User: The target is a carrier domain-containing protein from Streptomyces: MTREAVLAELEIRVRTVLGTRVGPELARDLPADARFDEIGIDSLDVVLVLAELEQRDAANTLTGKDLREAADCIDSLVRHLAERHG

The starting antibody Fv, numbered sequentially along each chain, is: VH: QVQLVQSGAEVKKPGSSVKVSCKASGGSFSRYAISWVRQAPGQGLEWMGGIISIVDFTNYAQKFQGRVTITADESTSTAYMELSSLRSEDTAVYYCARTDEYRPGGVSRSTHAFGIWGQGTTVTVSS VL: QSALTQPASVSASPGQSITISCTGTSSDVALLNRISWYQQHPGKAPKLLIFDVSKRPSGVSHRFSGSKSGNTASLTISGLQAEDEADYYCSSYDVLTPAVFGTGTKVTVL

Computed backbone of the complex, before any changes:
């Protein structure tokens, strides 16, 4: 599977899980670089989306800076997942 | 329906540590922010720190950084707050509190507020 | 450093309305983006009255309302009743940032 195909698959997964929190229409249509905080998407909902996508274990820890960087937009979530799982 | 039940009162010597527990019952635990808030006699509320255990995220008030450790045990639905190097001014009631949710348009969202509180744990630091 | 200042006390007679202010001392206007309000009776844990500036949790009387303007959030208690005699705290909190509590206001019903 090409890197481009992997990233596209991850974006579909991110949008699917995000849709369970913010509604499927918004999750489908939101530009991948749109900042969640500028469009009013709740920061805890994004953290919970990240938790569902990552299935974190006890050995992993996040600082406030790392969490904010990962939870900035759809692209940052995709990038984080590709780096941590790929 | 969700309750937070804290461990019992403690009397400690200066220089020692205390570890207070906060057990959640009647609801889930790891997906919510759990905070610790203290109140000295006749004083206001003071946020100490918090945890979101499903992502292993913690943050602390600058005043307590280096003295407080907040942890959670998901298997027992229990959060812990440990305060070290105790002084007499640490005498206070220590509360745990959890965020709750509301459902605008049928979708659950965090209130970003302390909707659920434990009963409080009195910690007395005296010689 | 962030702080939220409230009047030390406010008093009024039953049936009157009161307003409690909560003013930020920081130049960061975002401090007031997520303001919540708590009521505390003596010897009891705090109770959430208002979250996200103006929203009421289920079960909280419509006599409590919240608003903000500029660097000040406000809690209004209309139709003041004896059981409203308590301490009141504002708080700025987003789960990803450290919380701040206001200095507290004692409400006395005359």
């Amino acid at each position: 599977m090409t890197r481009e195909a992997v990233l596209a698959e991850l974006e579909i997964r991110v949008r699917t899980v995000l849709g369970t929190r913010v509604g499927p229409e918004l999750a489908r249509d939101l530009p991948a670089d749109a900042r969640f905080d500028e469009i009013g998407i709740d920061s805890l909902d994004v953290v919970l989306v990240l938790a569902e996508l990552e299935q974190r274990d006890a050995a992993n820890t996040l600082t406030g800076k790392d969490l904010r960087e990962a939870a900035d937009c759809i692209d940052s979530l995709v990038r984080h997942l590709a780096e941590r799982h790929g | 329906q969700v309750q937070l039940v804290q461990s019992g009162a403690e009397v400690k010597k200066p220089g020692s540590s205390v570890k207070v527990s906060c057990k959640a019952s009647g609801g889930s635990f790891s997906r919510y922010a759990i905070s610790w808030v203290r109140q000295a006699p006749g004083q206001g509320l003071e946020w100490m720190g918090g945890i979101i255990s499903i992502v292993d995220f913690t943050n602390y008030a600058q005043k307590f950084q280096g003295r407080v450790t907040i942890t959670a045990d998901e298997s027992t639905s229990t959060a812990y707050m440990e305060l070290s190097s105790l002084r007499s001014e640490d005498t206070a009631v220590y509360y745990c509190a959890r965020t709750d949710e509301y459902r605008p348009g049928g979708v659950s969202r965090s209130t970003h507020a302390f909707g659920i509180w434990g009963q409080g744990t009195t910690v007395t630091v005296s010689s | 450093q962030s702080a939220l200042t409230q009047p030390a006390s406010v008093s009024a007679s039953p049936g009157q309305s009161i307003t409690i202010s909560c003013t930020g001392t920081s130049s960061d206007v975002a401090l007031l983006n997520r303001i919540s309000w708590y009521q505390q009776h003596p010897g009891k844990a705090p109770k959430l009255l208002i979250f996200d500036v103006s929203k009421r949790p289920s079960g909280v009387s419509h006599r409590f309302s919240g608003s903000k303007s500029g660097n000040t959030a406000s809690l209004t208690i209309s139709g003041l009743q004896a059981e409203d005699e308590a301490d009141y705290y504002c708080s700025s909190y987003d789960v990803l940032t450290p919380a701040v509590f206001g200095t507290g206001t004692k409400v006395t019903v005359l």

All structures and binding effects here, however plausible, are computed rather than measured.

What does heavy-chain Val107Pro do in the first round? This CDR-H3 valine rests against target Arg21.

Expert: It is predicted to be neutral. Proline touches the same arginine and seems to add nothing, so the starting design remains the template, the best design so far.

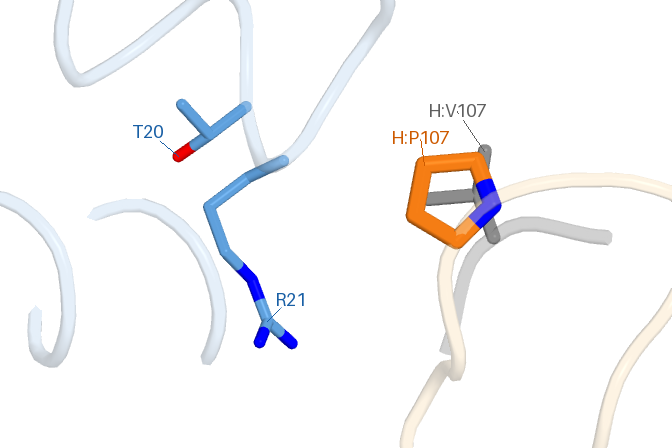
Heavy-chain Val107Pro near target Thr20 and Arg21, with the old side chain gray, the new one orange and target residues blue. In every panel, a dashed line is a polar contact in that particular model; the discussion ignores those that don't recur across predictions.

User: What about heavy-chain Asp100Thr + Thr111Ser? Neither CDR-H3 residue has a steady target contact.

Expert: Predicted binding is stronger, and both enter the template. Thr100 makes no steady contact, and Ser111 only grazes target Asp42. Elsewhere, heavy-chain Ile52 meets target Leu44, heavy-chain Arg109 meets target Val22, and heavy-chain Glu101 forms a salt bridge with target Arg21, while light-chain Arg34 loses its bridge to Asp42. The loop may settle differently, but neither substitution can be credited alone.

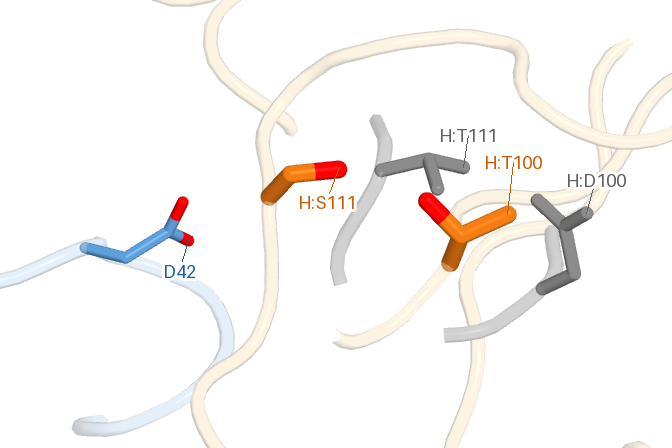
Heavy-chain Asp100Thr + Thr111Ser with target Asp42.

User: Heavy-chain Ile52, in CDR-H2, now lies against target Leu44. How does Ile52Ser fare?

Expert: The calculation strongly disfavors it, so isoleucine stays. No reliable bound structure emerges, but a small polar serine would plausibly leave the target's hydrophobic leucine poorly covered.

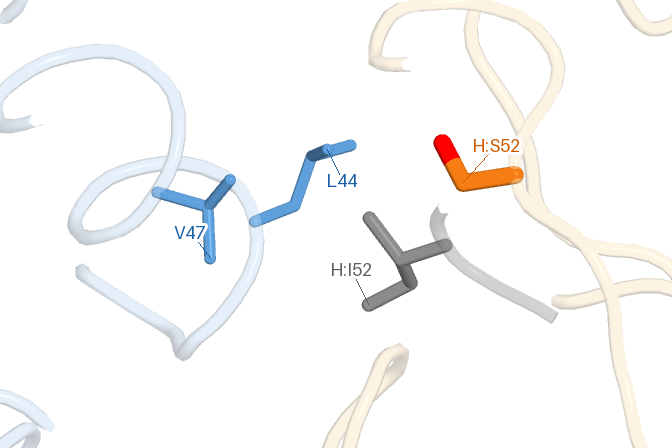
Heavy-chain Ile52Ser with target Leu44 and Val47.

User: And heavy-chain Arg31Asn? This CDR-H1 arginine touches target Leu48 and sits near target Arg21.

Expert: It is predicted to be beneficial and is carried forward. Asparagine keeps the Leu48 contact, and heavy-chain Val55 gains one with target Ala51. Removing repulsion between the two arginines is the likely advantage.

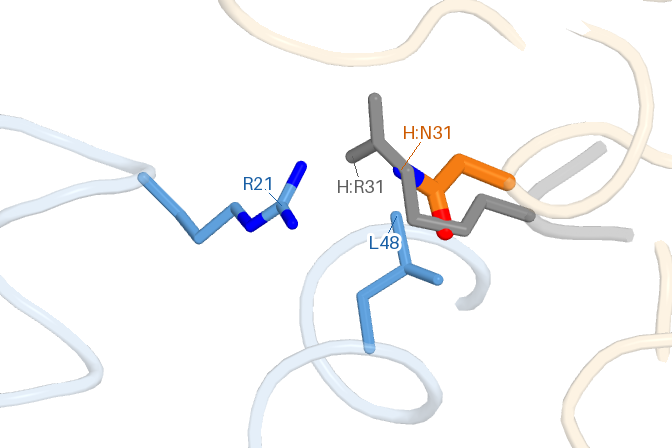
Heavy-chain Arg31Asn with target Arg21 and Leu48.

User: Heavy-chain His112, in CDR-H3, makes backbone and side-chain hydrogen bonds with target Asp42. What happens with His112Ser?

Expert: Predicted binding is much stronger, making this the template. Serine keeps both kinds of bond, and heavy-chain Thr99 reaches target Leu44. The smaller side chain probably allows a closer fit, even though light-chain Asp52 now approaches the like-charged Asp42.

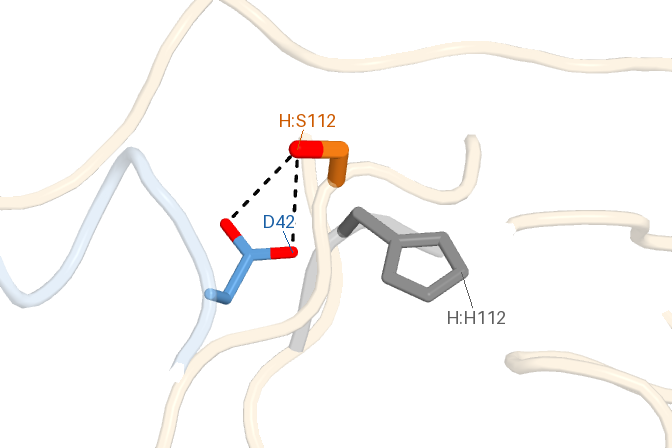
Heavy-chain His112Ser with target Asp42.

User: What of light-chain Asp94Pro + Leu96Phe, in CDR-L3? The aspartate hydrogen-bonds to target Ser43, and the leucine contacts target Ser43, Val47, Leu67 and Arg68.

Expert: By the model, this variant is far less likely to bind, and the template stands. Phenylalanine keeps leucine's contacts, adding target Ala71 and a backbone hydrogen bond to Arg68, while heavy-chain Ile54 meets target Ala51. However, proline loses the Ser43 bond, and light-chain Val95 leaves target Leu44. Those losses may dominate, though this round cannot separate the substitutions.

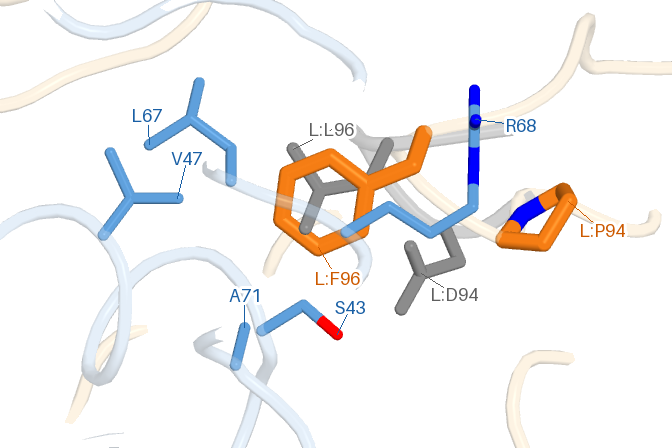
Light-chain Asp94Pro + Leu96Phe with target Ser43, Val47, Leu67, Arg68 and Ala71.

User: Heavy-chain Ser30, in CDR-H1, just brushes target Leu48. What does Ser30Asn do?

Expert: Predicted binding is about the same, so serine stays. Asparagine finds no steady partner, suggesting a peripheral position.

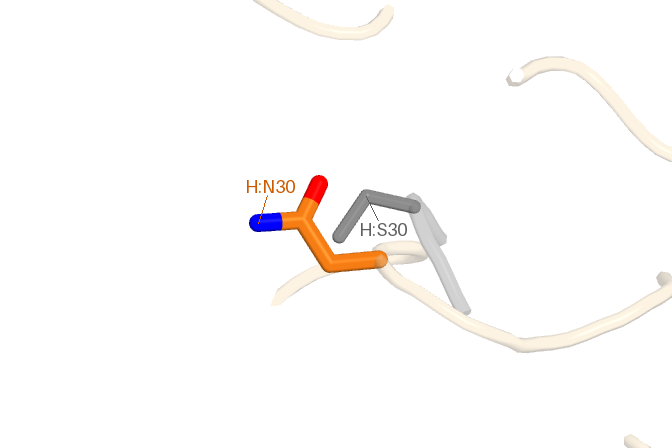
Close-up of heavy-chain Ser30Asn.

User: And heavy-chain Ser111Asn, where serine grazes target Asp42?

Expert: The calculation shows no preference, leaving the template unchanged. Asparagine also grazes Asp42. Heavy-chain Ile54 gains target Ala51 while heavy-chain Ile52 loses target Leu44, shifts that may offset each other.

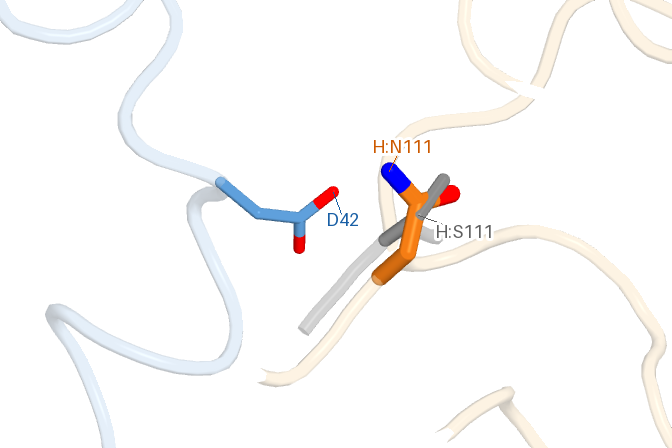
Heavy-chain Ser111Asn with target Asp42.

User: Heavy-chain Ser112 hydrogen-bonds to target Asp42. How does Ser112Arg compare?

Expert: It is predicted to be highly deleterious and is dropped. Arginine loses the Asp42 bonds and merely skims target Asp37. Heavy-chain Thr99 and Arg109 also lose target Leu44 and Val22, respectively. Despite its complementary charge, arginine appears too bulky here.

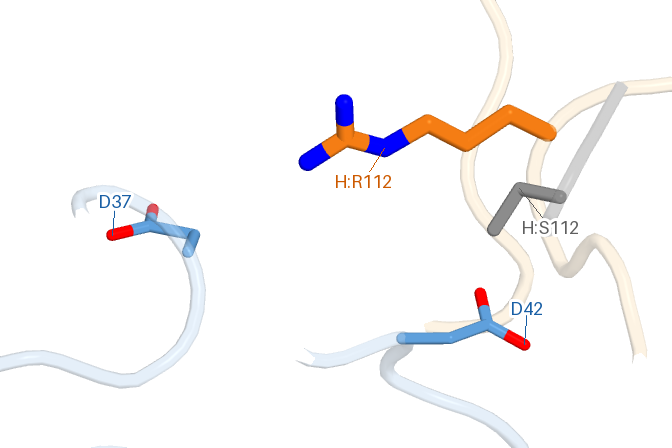
Heavy-chain Ser112Arg with target Asp37 and Asp42.

User: What about heavy-chain Val55Ala + light-chain Leu96Phe? The CDR-H2 valine touches target Val47 and Leu62, and the leucine touches target Ser43, Val47, Leu67 and Arg68.

Expert: Predicted binding is weaker, so neither is kept. Alanine scarcely reaches target Val47, Ala51 and Leu62, and heavy-chain Asn31 loses target Leu48. Phenylalanine again adds target Ala71 and the Arg68 bond, and light-chain Val95 gains a backbone hydrogen bond to Ser43. Lost hydrophobic contact at the alanine could be responsible, but phenylalanine may contribute.

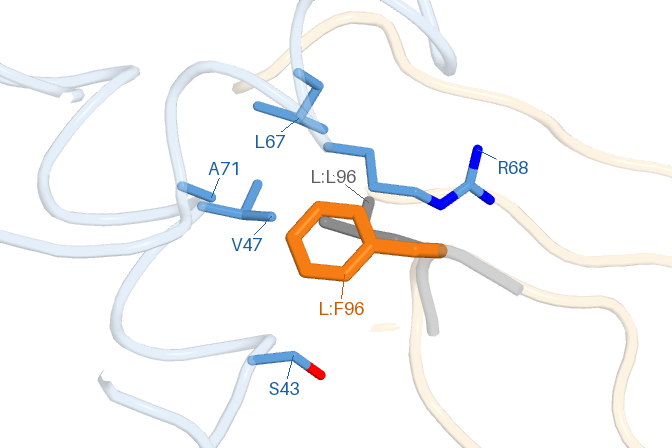
Light-chain Leu96Phe with target Ser43, Val47, Leu67, Arg68 and Ala71.

User: How does heavy-chain Ser112Leu fare, replacing the serine bonded to target Asp42?

Expert: It is heavily disfavored by the calculation, and serine remains. Leucine touches Asp42 without hydrogen-bonding to it, although light-chain Val95 gains a backbone bond to target Ser43. A larger, nonpolar side chain probably makes a poor neighbor for the carboxylate.

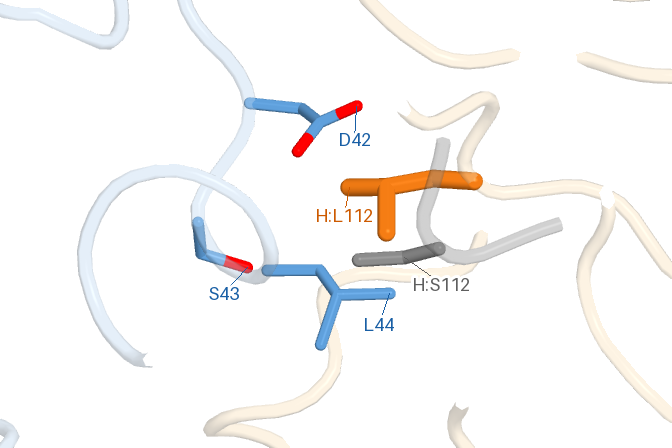
Heavy-chain Ser112Leu with target Asp42, Ser43 and Leu44.

User: And heavy-chain Ser30Gly, at the serine that brushes target Leu48?

Expert: This is predicted to be neutral, and the template holds. Glycine brushes Leu48 too. As with asparagine, the side chain here seems to matter little.

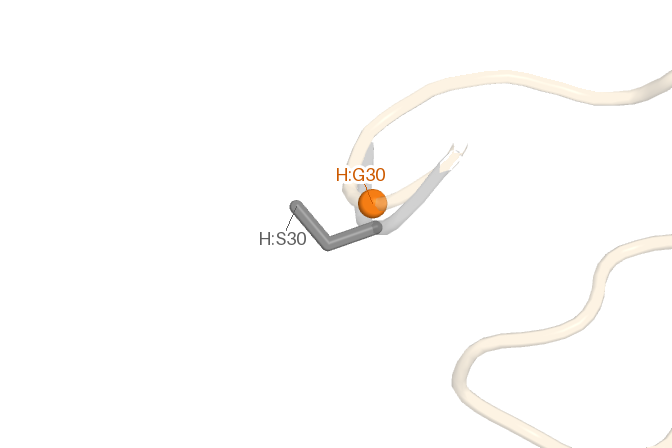
Close-up of heavy-chain Ser30Gly.

User: Heavy-chain Phe57, in CDR-H2, leans on target Leu67. What does Phe57Tyr change?

Expert: By the model, it is about equally likely to bind, so phenylalanine stays. Tyrosine keeps Leu67 and adds target Gly64. The shared aromatic ring presumably does the useful work.

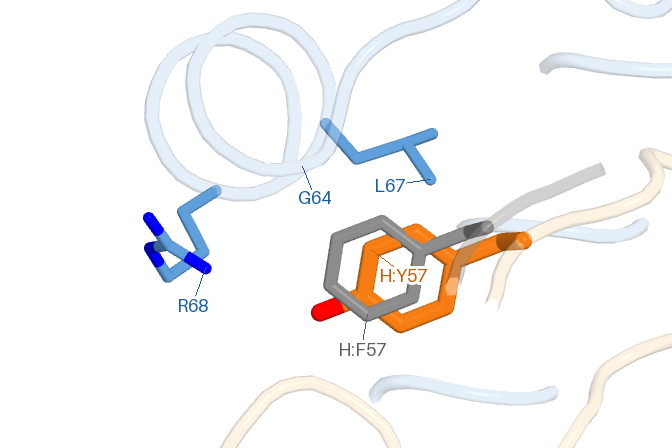
Heavy-chain Phe57Tyr with target Gly64, Leu67 and Arg68.

User: In the same loop, heavy-chain Ile54 lightly touches target Leu48. What about Ile54Leu?

Expert: Predicted binding hardly moves, and the template is retained. Leucine makes only glancing contact with target Leu48 and Ala51, so neither isomer appears deeply engaged.

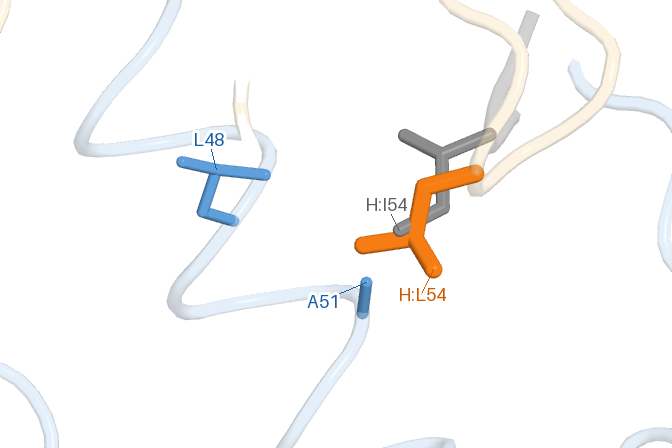
Heavy-chain Ile54Leu with target Leu48 and Ala51.

User: What happens with heavy-chain Val55Phe + Val107Asp? Val55 contacts target Val47 and Leu62, while Val107 now contacts target Val22.

Expert: Predicted binding is far weaker, so both valines stay. Phenylalanine spreads across target Val47, Leu50, Ala51, Ala59, Leu62 and Leu67, while aspartate has no steady contact. Heavy-chain Ile52 loses target Leu44, and heavy-chain Arg109 loses its hydrogen bond to the target Gly40 backbone. The ring may displace its neighbors, or a charge may suit the Val22 surface poorly; this round cannot tell which.

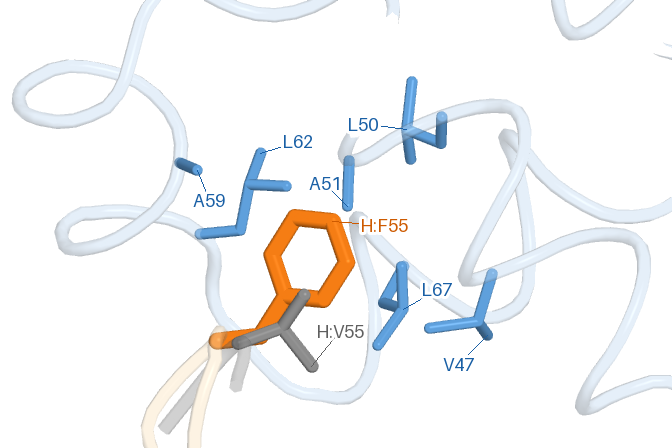
Heavy-chain Val55Phe with target Val47, Leu50, Ala51, Ala59, Leu62 and Leu67.

User: And light-chain Asp94Pro alone, replacing the aspartate that hydrogen-bonds to target Ser43?

Expert: It is predicted to be strongly deleterious and is not kept. Proline only skims Ser43, light-chain Val95 loses target Ser43 and Leu44, and heavy-chain Arg109 loses its bond to target Gly40. Proline removes a polar partner and may distort CDR-L3, which could also account for its earlier result alongside Leu96Phe.

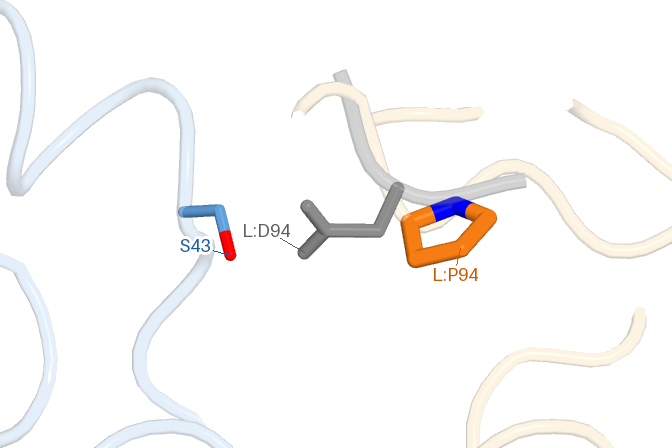
Light-chain Asp94Pro with target Ser43.

User: Which design comes out best, and what does this target want from a binder?

Expert: The best carries heavy-chain Arg31Asn + Asp100Thr + Thr111Ser + His112Ser. Its predicted binding is much stronger than the starting design's, and its interface is modelled with moderate confidence.

Its sequence is: VH: QVQLVQSGAEVKKPGSSVKVSCKASGGSFSNYAISWVRQAPGQGLEWMGGIISIVDFTNYAQKFQGRVTITADESTSTAYMELSSLRSEDTAVYYCARTTEYRPGGVSRSSSAFGIWGQGTTVTVSS VL: QSALTQPASVSASPGQSITISCTGTSSDVALLNRISWYQQHPGKAPKLLIFDVSKRPSGVSHRFSGSKSGNTASLTISGLQAEDEADYYCSSYDVLTPAVFGTGTKVTVL

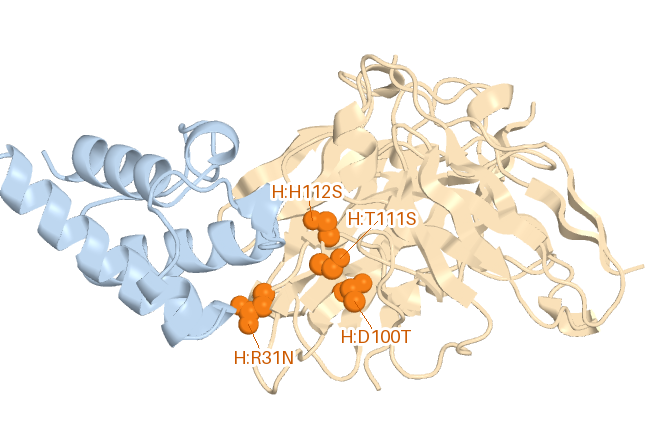
The final complex, with the target pale blue, the binder pale orange and side chains that differ from the start as orange spheres.

The predictions favor polar partners for target Asp42, Ser43 and Asp45. These come, respectively, from a small hydrogen-bonding serine at heavy-chain 112, from light-chain Asp94, and from heavy-chain Ser110, which no round varies.

They also favor hydrophobic cover for target Leu44, Val47, Leu62 and Leu67, supplied by heavy-chain Ile52, Val55 and an aromatic ring at 57, together with light-chain Val95 and Leu96. Heavy-chain Val107 and Arg109 cover target Val22, and a neutral side chain suits heavy-chain 31, near target Arg21. Heavy-chain 30, 54 and 111 tolerate the alternatives tried.

The calculations argue against arginine or leucine at heavy-chain 112, serine at heavy-chain 52 and proline at light-chain 94. Shrinking or enlarging heavy-chain Val55, aspartate at heavy-chain 107 and phenylalanine at light-chain 96 are suspect, but appear only in disfavored pairs. Extra contacts do not ensure stronger predicted binding when existing ones are lost.